A nanobody against a GST N-terminal domain-containing protein

The surface covered by this nanobody was a largely helical face, with an adjoining stretch of strand, of a GST N-terminal domain-containing protein from Gammaproteobacteria. Nothing here was measured: every structure and every effect on binding was predicted.

Target sequence: MKLYFSKGACSLGVRILINELGLDVEYESVNLRSKTTEKGDNFLDINPKGAVPVLEITPEKRLTENVVILQYLADTHNAASLLPAVVKSLKEEQ

Starting nanobody: QVQLQESGGGLVQAGGSLRLSCAASGNISSIYSNGWYRQAPGKEREFVAAIYGPDYINYADSVKGRFTISRDNAKNTVYLQMNSLKPEDTAVYYCASRFETYWGQGTQVTVSS

Folding the sequences together gives this model.
């Protein structure tokens, strides 16, 4: 899996859950001003909304929105017990 | 606040079918995911099926090929079609919306052998 992120953007909850689950996730940074990735790709081709985080499950399947990504990871990794702390962290970022 | 109301549970013979409904009410202007979960007596709640965002669907391995989740946005309702039911599917079924913040009261499904 790959996570598109930007430094200083609100993605802490997703990254916390990834780390608690010990998931092997590739990270690719996005410059939100230029809408380009660190590899030089046009981020609007990845997410037309131009927002992070984006979880790429496969090259053909991408999830956007923090709360959607958190629910997917919790469901697929039996991690419902971690959601209260991660949700609290997400609300504090907002 | 969103209220969720499950319906469609009941007693059914093994191999039978049921369709569960989850009707949402109240202010739900930002629902991003809808899911079904179940809890059998003495067990922890487990994931059954969910729709993530507009069209990404996932199922627990134990129900793949037998259960189908769907959503009718016009009726603000989520469905779970359960076919080829087994005694191990016996549980209280809960629907949830938006990161488990909104839960229904549950509907009992009992599958007799």

Residues are numbered sequentially along each chain, not by an antibody scheme. Each round altered the parent sequence, meaning the best design up to that point.

In the opening round, with serine in place of Phe99 and histidine in place of Glu100 in CDR3, the binder was predicted to interact more strongly with the target. The phenylalanine had rested on target Leu70, Leu83 and Val87, whereas serine hydrogen-bonded to the backbone of Val67 and, through its own backbone, to Gln71. The glutamate had bonded to Gln71 but lay near the like charge of target Asp75. Histidine bonded to that aspartate, plausibly turning repulsion into attraction. Both mutations entered the parent sequence.

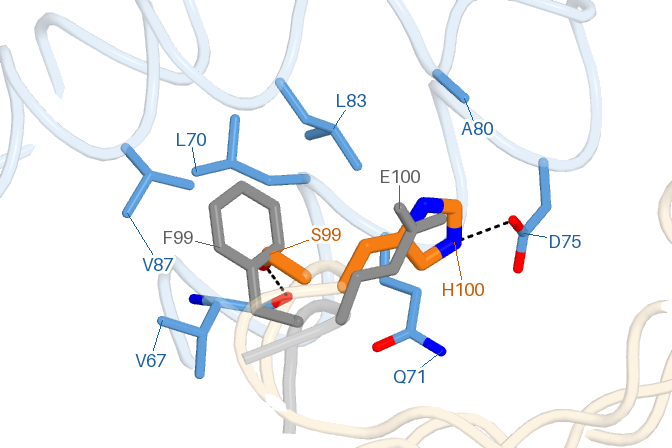
Ser99 and His100 near target Val67, Gln71 and Asp75, with old side chains gray, new ones orange and target residues blue. Each close-up shows one of several predicted models, with close polar atoms joined by dashes; the discussion ignores those that don't recur across predictions.

Valine in place of Tyr52 in CDR2, with phenylalanine in place of His100, greatly weakened predicted binding. Both original residues had hydrogen-bonded to target Asp75, which neither new side chain could do, and no reliable binding geometry emerged.

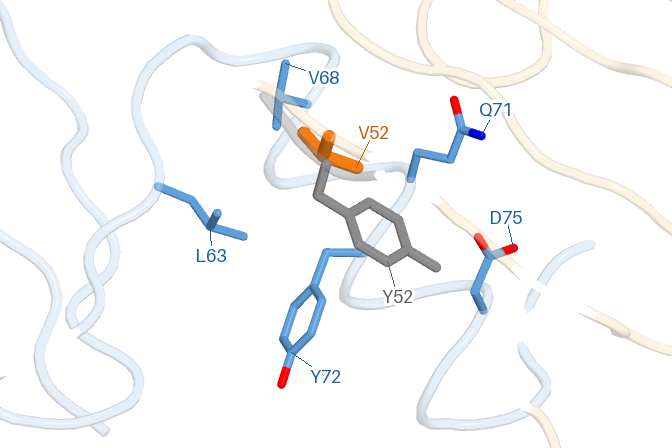
Val52, overlaid on the parent's pose, near target Tyr72 and Asp75.

With isoleucine in place of Tyr56 in CDR2, the binder was expected to hold the target about as tightly as before. Isoleucine kept contact with target Lys61 and Leu63 and exchanged Ile57 and Tyr72 for Arg62, suggesting that an aromatic ring was dispensable here. The parent sequence stayed unchanged.

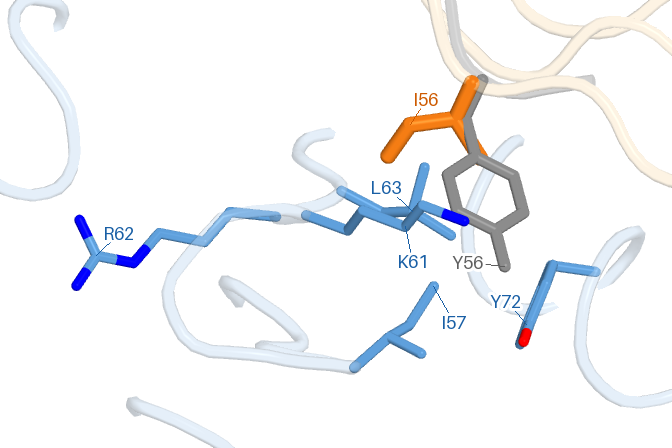
Ile56 beside target Lys61, Arg62 and Leu63.

Leucine in place of Tyr52, with proline in place of Ser97 in CDR3, seemed to diminish computed affinity severely. The complex could not be modelled with confidence. The serine had only grazed target Gln71, but the tyrosine had lain against Leu63, Gln71, Tyr72 and Asp75. Proline may also have distorted the loop.

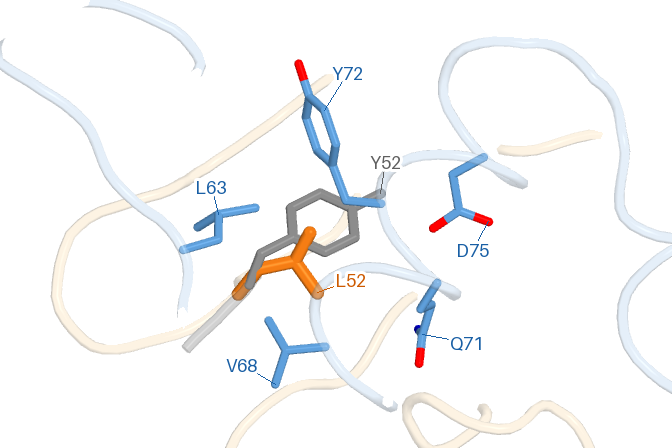
Leu52, overlaid on the parent's pose, near target Leu63, Gln71 and Tyr72.

Serine in place of Tyr52 came next, and predicted affinity fell far below that of the parent sequence. This lone mutation left the binder without a dependable placement. Serine retained a hydroxyl group, but presumably could neither reach target Asp75 nor fill the space of the ring.

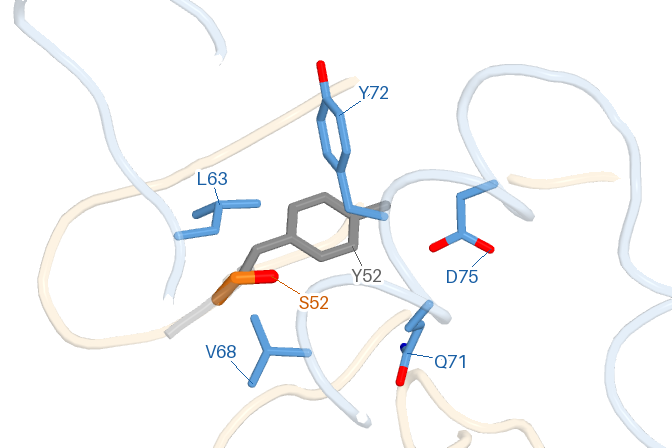
Ser52, overlaid on the parent's pose, near target Tyr72 and Asp75.

Carrying isoleucine in place of Ser33 in CDR1 and leucine in place of Tyr52, the binder formed a much weaker predicted interaction. Its position on the target became uncertain. The mutations removed the groups that had hydrogen-bonded to target Gln71 and Asp75, respectively, and their effects could not be separated.

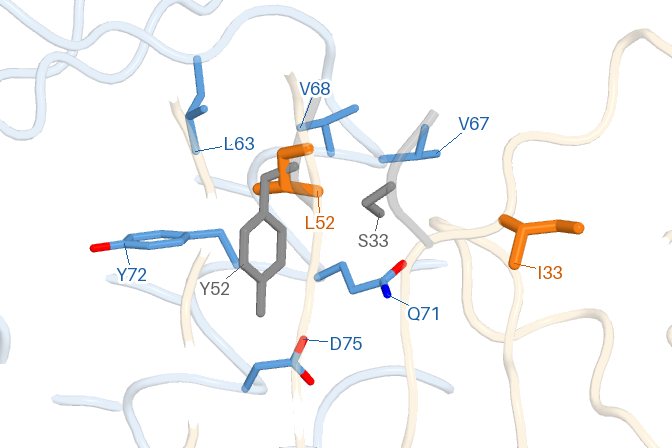
Ile33 and Leu52, overlaid on the parent's pose, near target Gln71 and Asp75.

Aspartate in place of Gly53 and arginine in place of Tyr56, both in CDR2, sharply weakened modelled binding. No convincing complex remained to inspect. In the parent's arrangement, the aspartate would have brought a charge near the nonpolar target Val68, and the arginine a like charge near Lys61, so either might have been responsible.

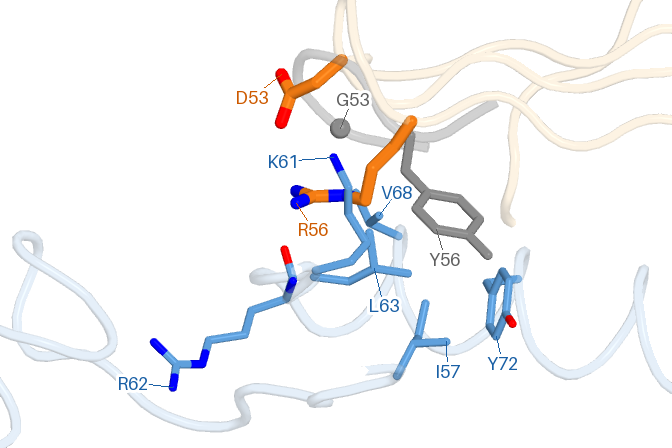
Asp53 and Arg56, overlaid on the parent's pose, near target Val68 and Lys61.

With phenylalanine in place of Ser33 and serine in place of Arg98 in CDR3, the binder was predicted to bind more loosely. Phenylalanine touched target Gln71 without the serine's hydrogen bond, and position 98 lost its backbone bond to the same residue. The binder's Ser99 and His100 also lost their hydrogen bonds, suggesting that CDR3 had shifted.

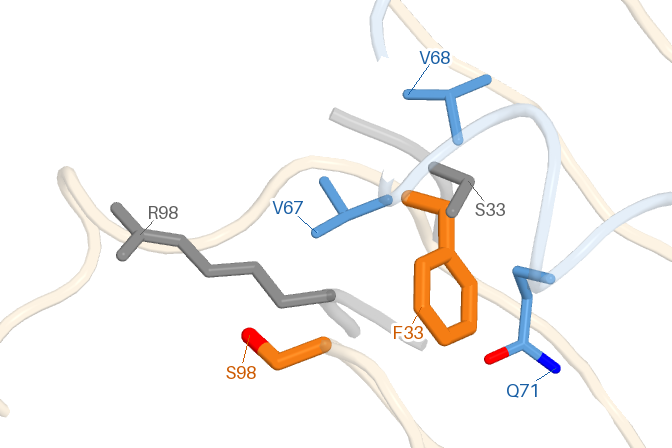
Phe33 and Ser98 near target Val67, Val68 and Gln71.

Methionine in place of Tyr52 appeared to diminish predicted affinity drastically. Again the model found no trustworthy arrangement. A long, flexible, nonpolar chain was apparently no substitute for a flat ring that could also donate a hydrogen bond to target Asp75.

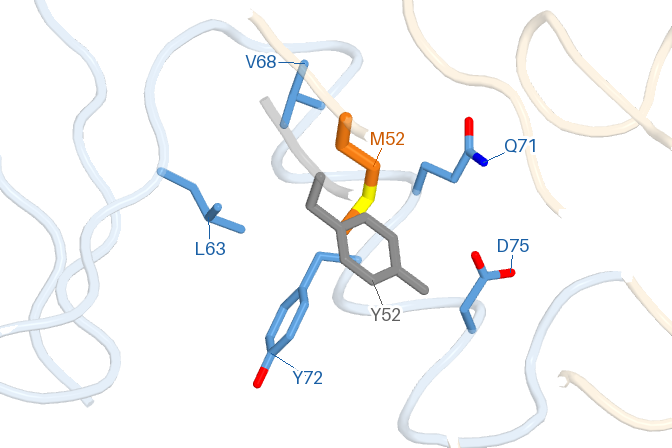
Met52 with target Leu63, Gln71, Tyr72 and Asp75.

The next round put threonine in place of Ile31 in CDR1 and phenylalanine in place of Ser99, and expected affinity was lowered. Position 31 lost its faint contact with target Glu65 and Val68. Phenylalanine spread across target Val67, Leu70, Gln71, Leu83 and Val87 but gave up the bond to the Val67 backbone. The extra nonpolar contact evidently did not offset the losses.

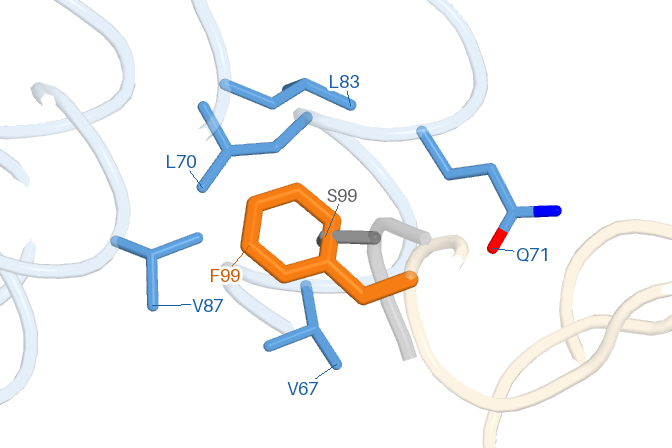
Phe99 near target Val67, Leu70, Leu83 and Val87.

Bearing tryptophan in place of Gly53 and asparagine in place of His100, the binder made a weaker modelled interaction than the parent sequence. Tryptophan reached target Glu65, but asparagine offered only a backbone bond to Gln71, without the histidine's hold on Asp75 and Leu83. The binder's Ser99 also lost its bond to target Val67, and Tyr52 its contact with Leu63.

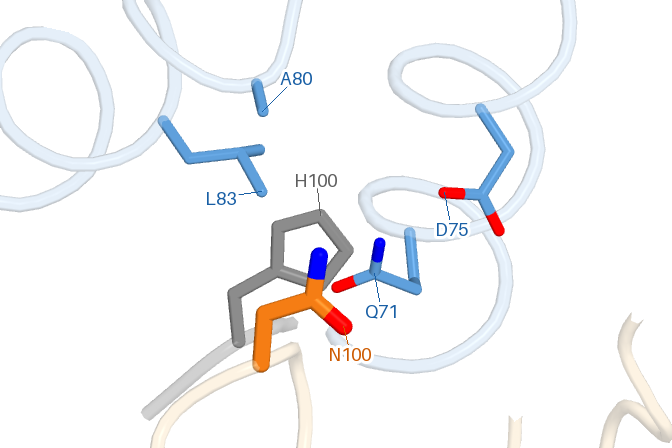
Asn100 near target Gln71, Asp75 and Leu83.

Tryptophan in place of Ser99 greatly weakened predicted binding. The indole lay against target Val67 and Val87, but both hydrogen bonds of the serine disappeared, and the binder's His100 left target Leu83. New contacts elsewhere, including a bond from His100 to target Gln71, did not compensate. The ring was probably too bulky for the loop to sit as before.

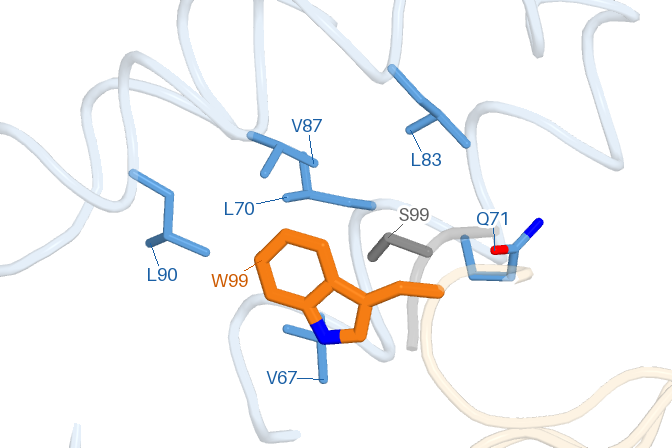
Trp99 near target Val67, Gln71 and Val87.

With phenylalanine in place of Tyr56 and histidine in place of Ser99, the binder was computed to grip the target less tightly. Phenylalanine preserved the tyrosine's contacts, whereas histidine merely leaned on target Val67 and made neither of the serine's hydrogen bonds. Position 99 was therefore the likelier cause.

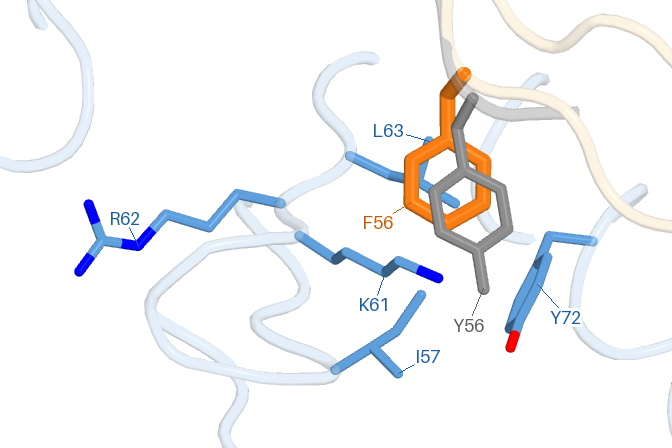
Phe56 beside target Ile57, Lys61, Leu63 and Tyr72.

Leucine in place of Gly53, with threonine in place of Asp55 in CDR2, seemed to diminish modelled affinity. Neither new residue kept steady contact with the target. The aspartate had formed a salt bridge with target Lys61, which neutral threonine could not reproduce, a plausible reason for the decline.

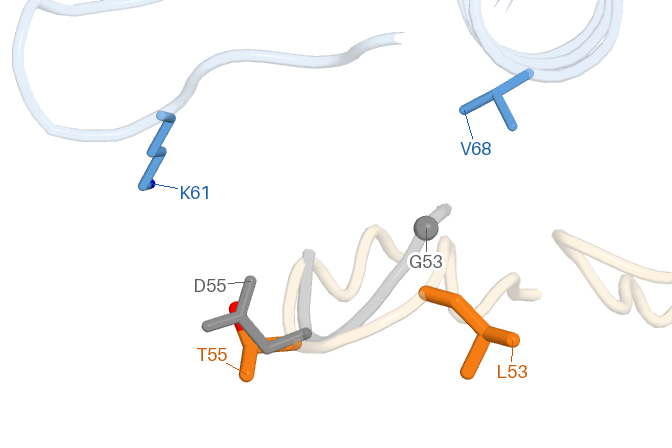
Leu53 and Thr55 with target Val68 and Lys61.

Histidine in place of Arg98 followed, and predicted affinity was raised. Histidine kept the backbone bond to target Gln71 and added contact with Val67, while the binder's Ala96 gained its own backbone bond to Gln71. The compact ring may have let CDR3 settle closer to the helix. The mutation was carried forward.

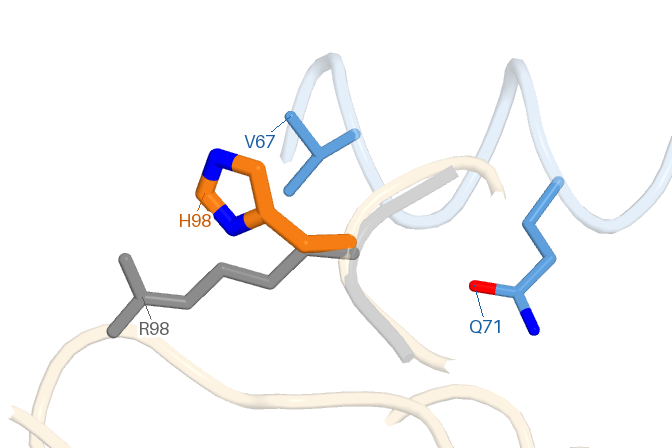
His98 beside target Val67 and Gln71.

Carrying leucine in place of Tyr56 and glutamine in place of Asn58 in CDR2, the binder formed a stronger predicted interaction. Leucine lost target Ile57 but retained Lys61, Leu63 and Tyr72. Glutamine, one methylene longer than asparagine, settled against target Tyr72 and Thr76, where its predecessor had only brushed Thr76. Neither mutation was tested alone, and both joined the parent sequence.

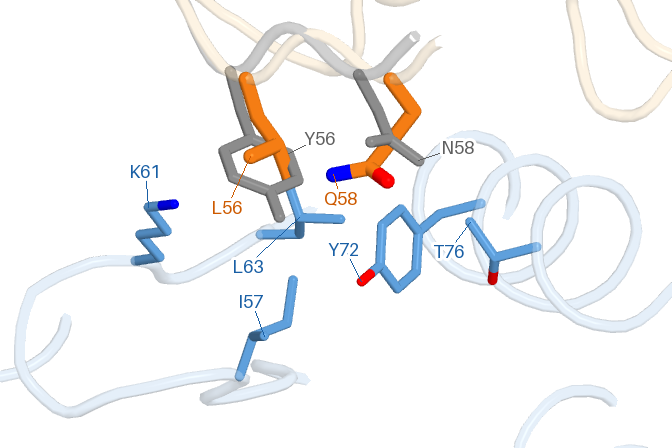
Leu56 and Gln58 near target Lys61, Leu63, Tyr72 and Thr76.

Aspartate in place of Ser99 and serine in place of His100 severely weakened computed binding. Aspartate scarcely reached target Val67, and the short serine lost the histidine's contacts with Gln71, Asp75 and Leu83. The backbone bonds from binder Ala96 and His98 to target Gln71 vanished too. A carboxylate probably suited the nonpolar surroundings of position 99 poorly.

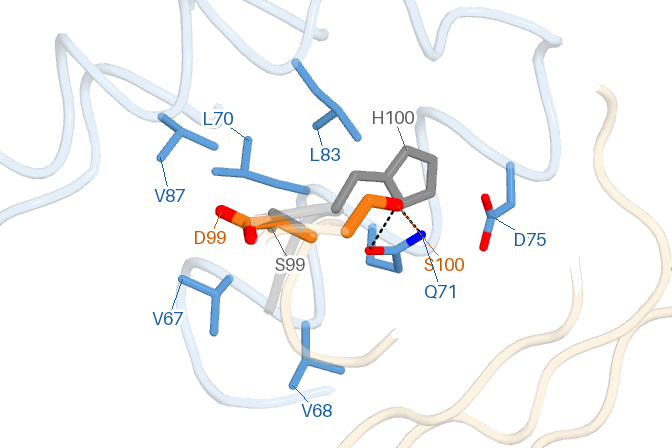
Asp99 and Ser100 near target Val67, Gln71, Asp75 and Leu83.

With phenylalanine in place of Gly35 in CDR1 and glutamine in place of His100, the binder was expected to bind far more loosely. No credible docking was obtained. The glycine had sat just within reach of target Gln71, where a ring might have caused crowding, and the histidine's hold on Asp75 may also have been missed.

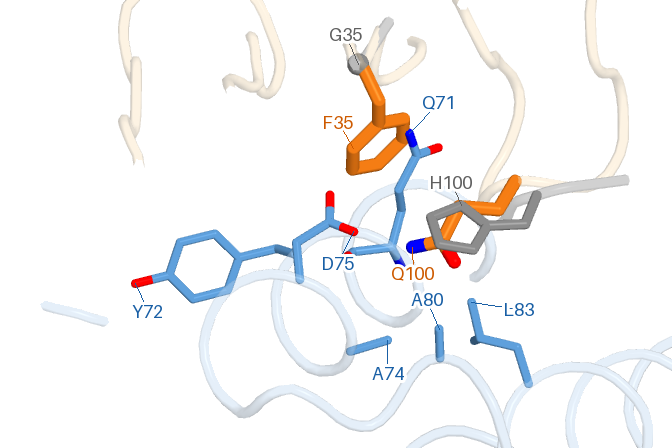
Phe35 and Gln100, overlaid on the parent's pose, near target Gln71 and Asp75.

Phenylalanine in place of both Tyr52 and Ser99 appeared to diminish predicted affinity greatly. The binding geometry became unreliable. Since an earlier variant with Phe99 had still docked, suspicion fell on the missing tyrosine hydroxyl and its bond to target Asp75, although this pair did not isolate it.

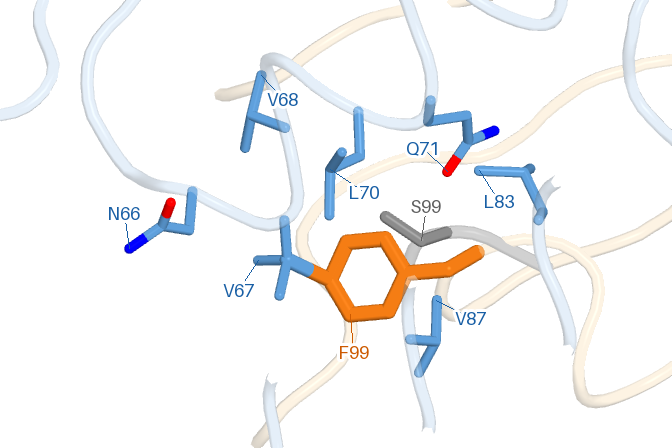
Phe99 with target Val67, Leu70, Leu83 and Val87.

The best design overall carried Leu56, Gln58, His98, Ser99 and His100. It was predicted to bind far better than the starting nanobody, with a confidently modelled interface.

Final nanobody: QVQLQESGGGLVQAGGSLRLSCAASGNISSIYSNGWYRQAPGKEREFVAAIYGPDLIQYADSVKGRFTISRDNAKNTVYLQMNSLKPEDTAVYYCASHSHTYWGQGTQVTVSS

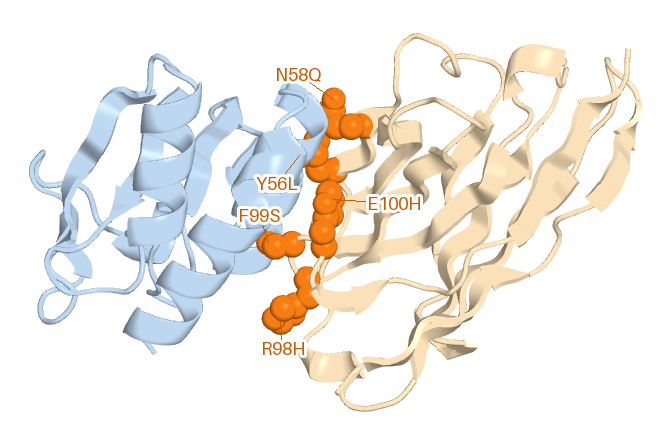
The final complex, with the target pale blue, the binder pale orange and side chains that differ from the start as orange spheres.

The predictions favored a binder that surrounded target Gln71 and Asp75 with hydrogen-bonding partners. Gln71 was served by the binder's Ser33, framework Tyr37 and the CDR3 backbone at positions 96, 98 and 99. Asp75 took bonds from binder Tyr37, Tyr52 and His100, with framework Phe47 resting against it. Tyrosine at 52 looked the least replaceable, as every variant lacking it lost a reliable pose.

In CDR3, the models preferred histidine at 98, a small hydroxyl-bearing residue at 99 and histidine at 100. In CDR2, they favored an acid at 55 facing target Lys61, and leucine at 56 paired with glutamine at 58, although other hydrophobic residues seemed tolerable at 56. They argued against large rings at 99 and, less certainly because these mutations came in pairs, against acids at 99 or 100, arginine at 56, and replacing Ser33, Gly35 or Gly53 with anything bulkier.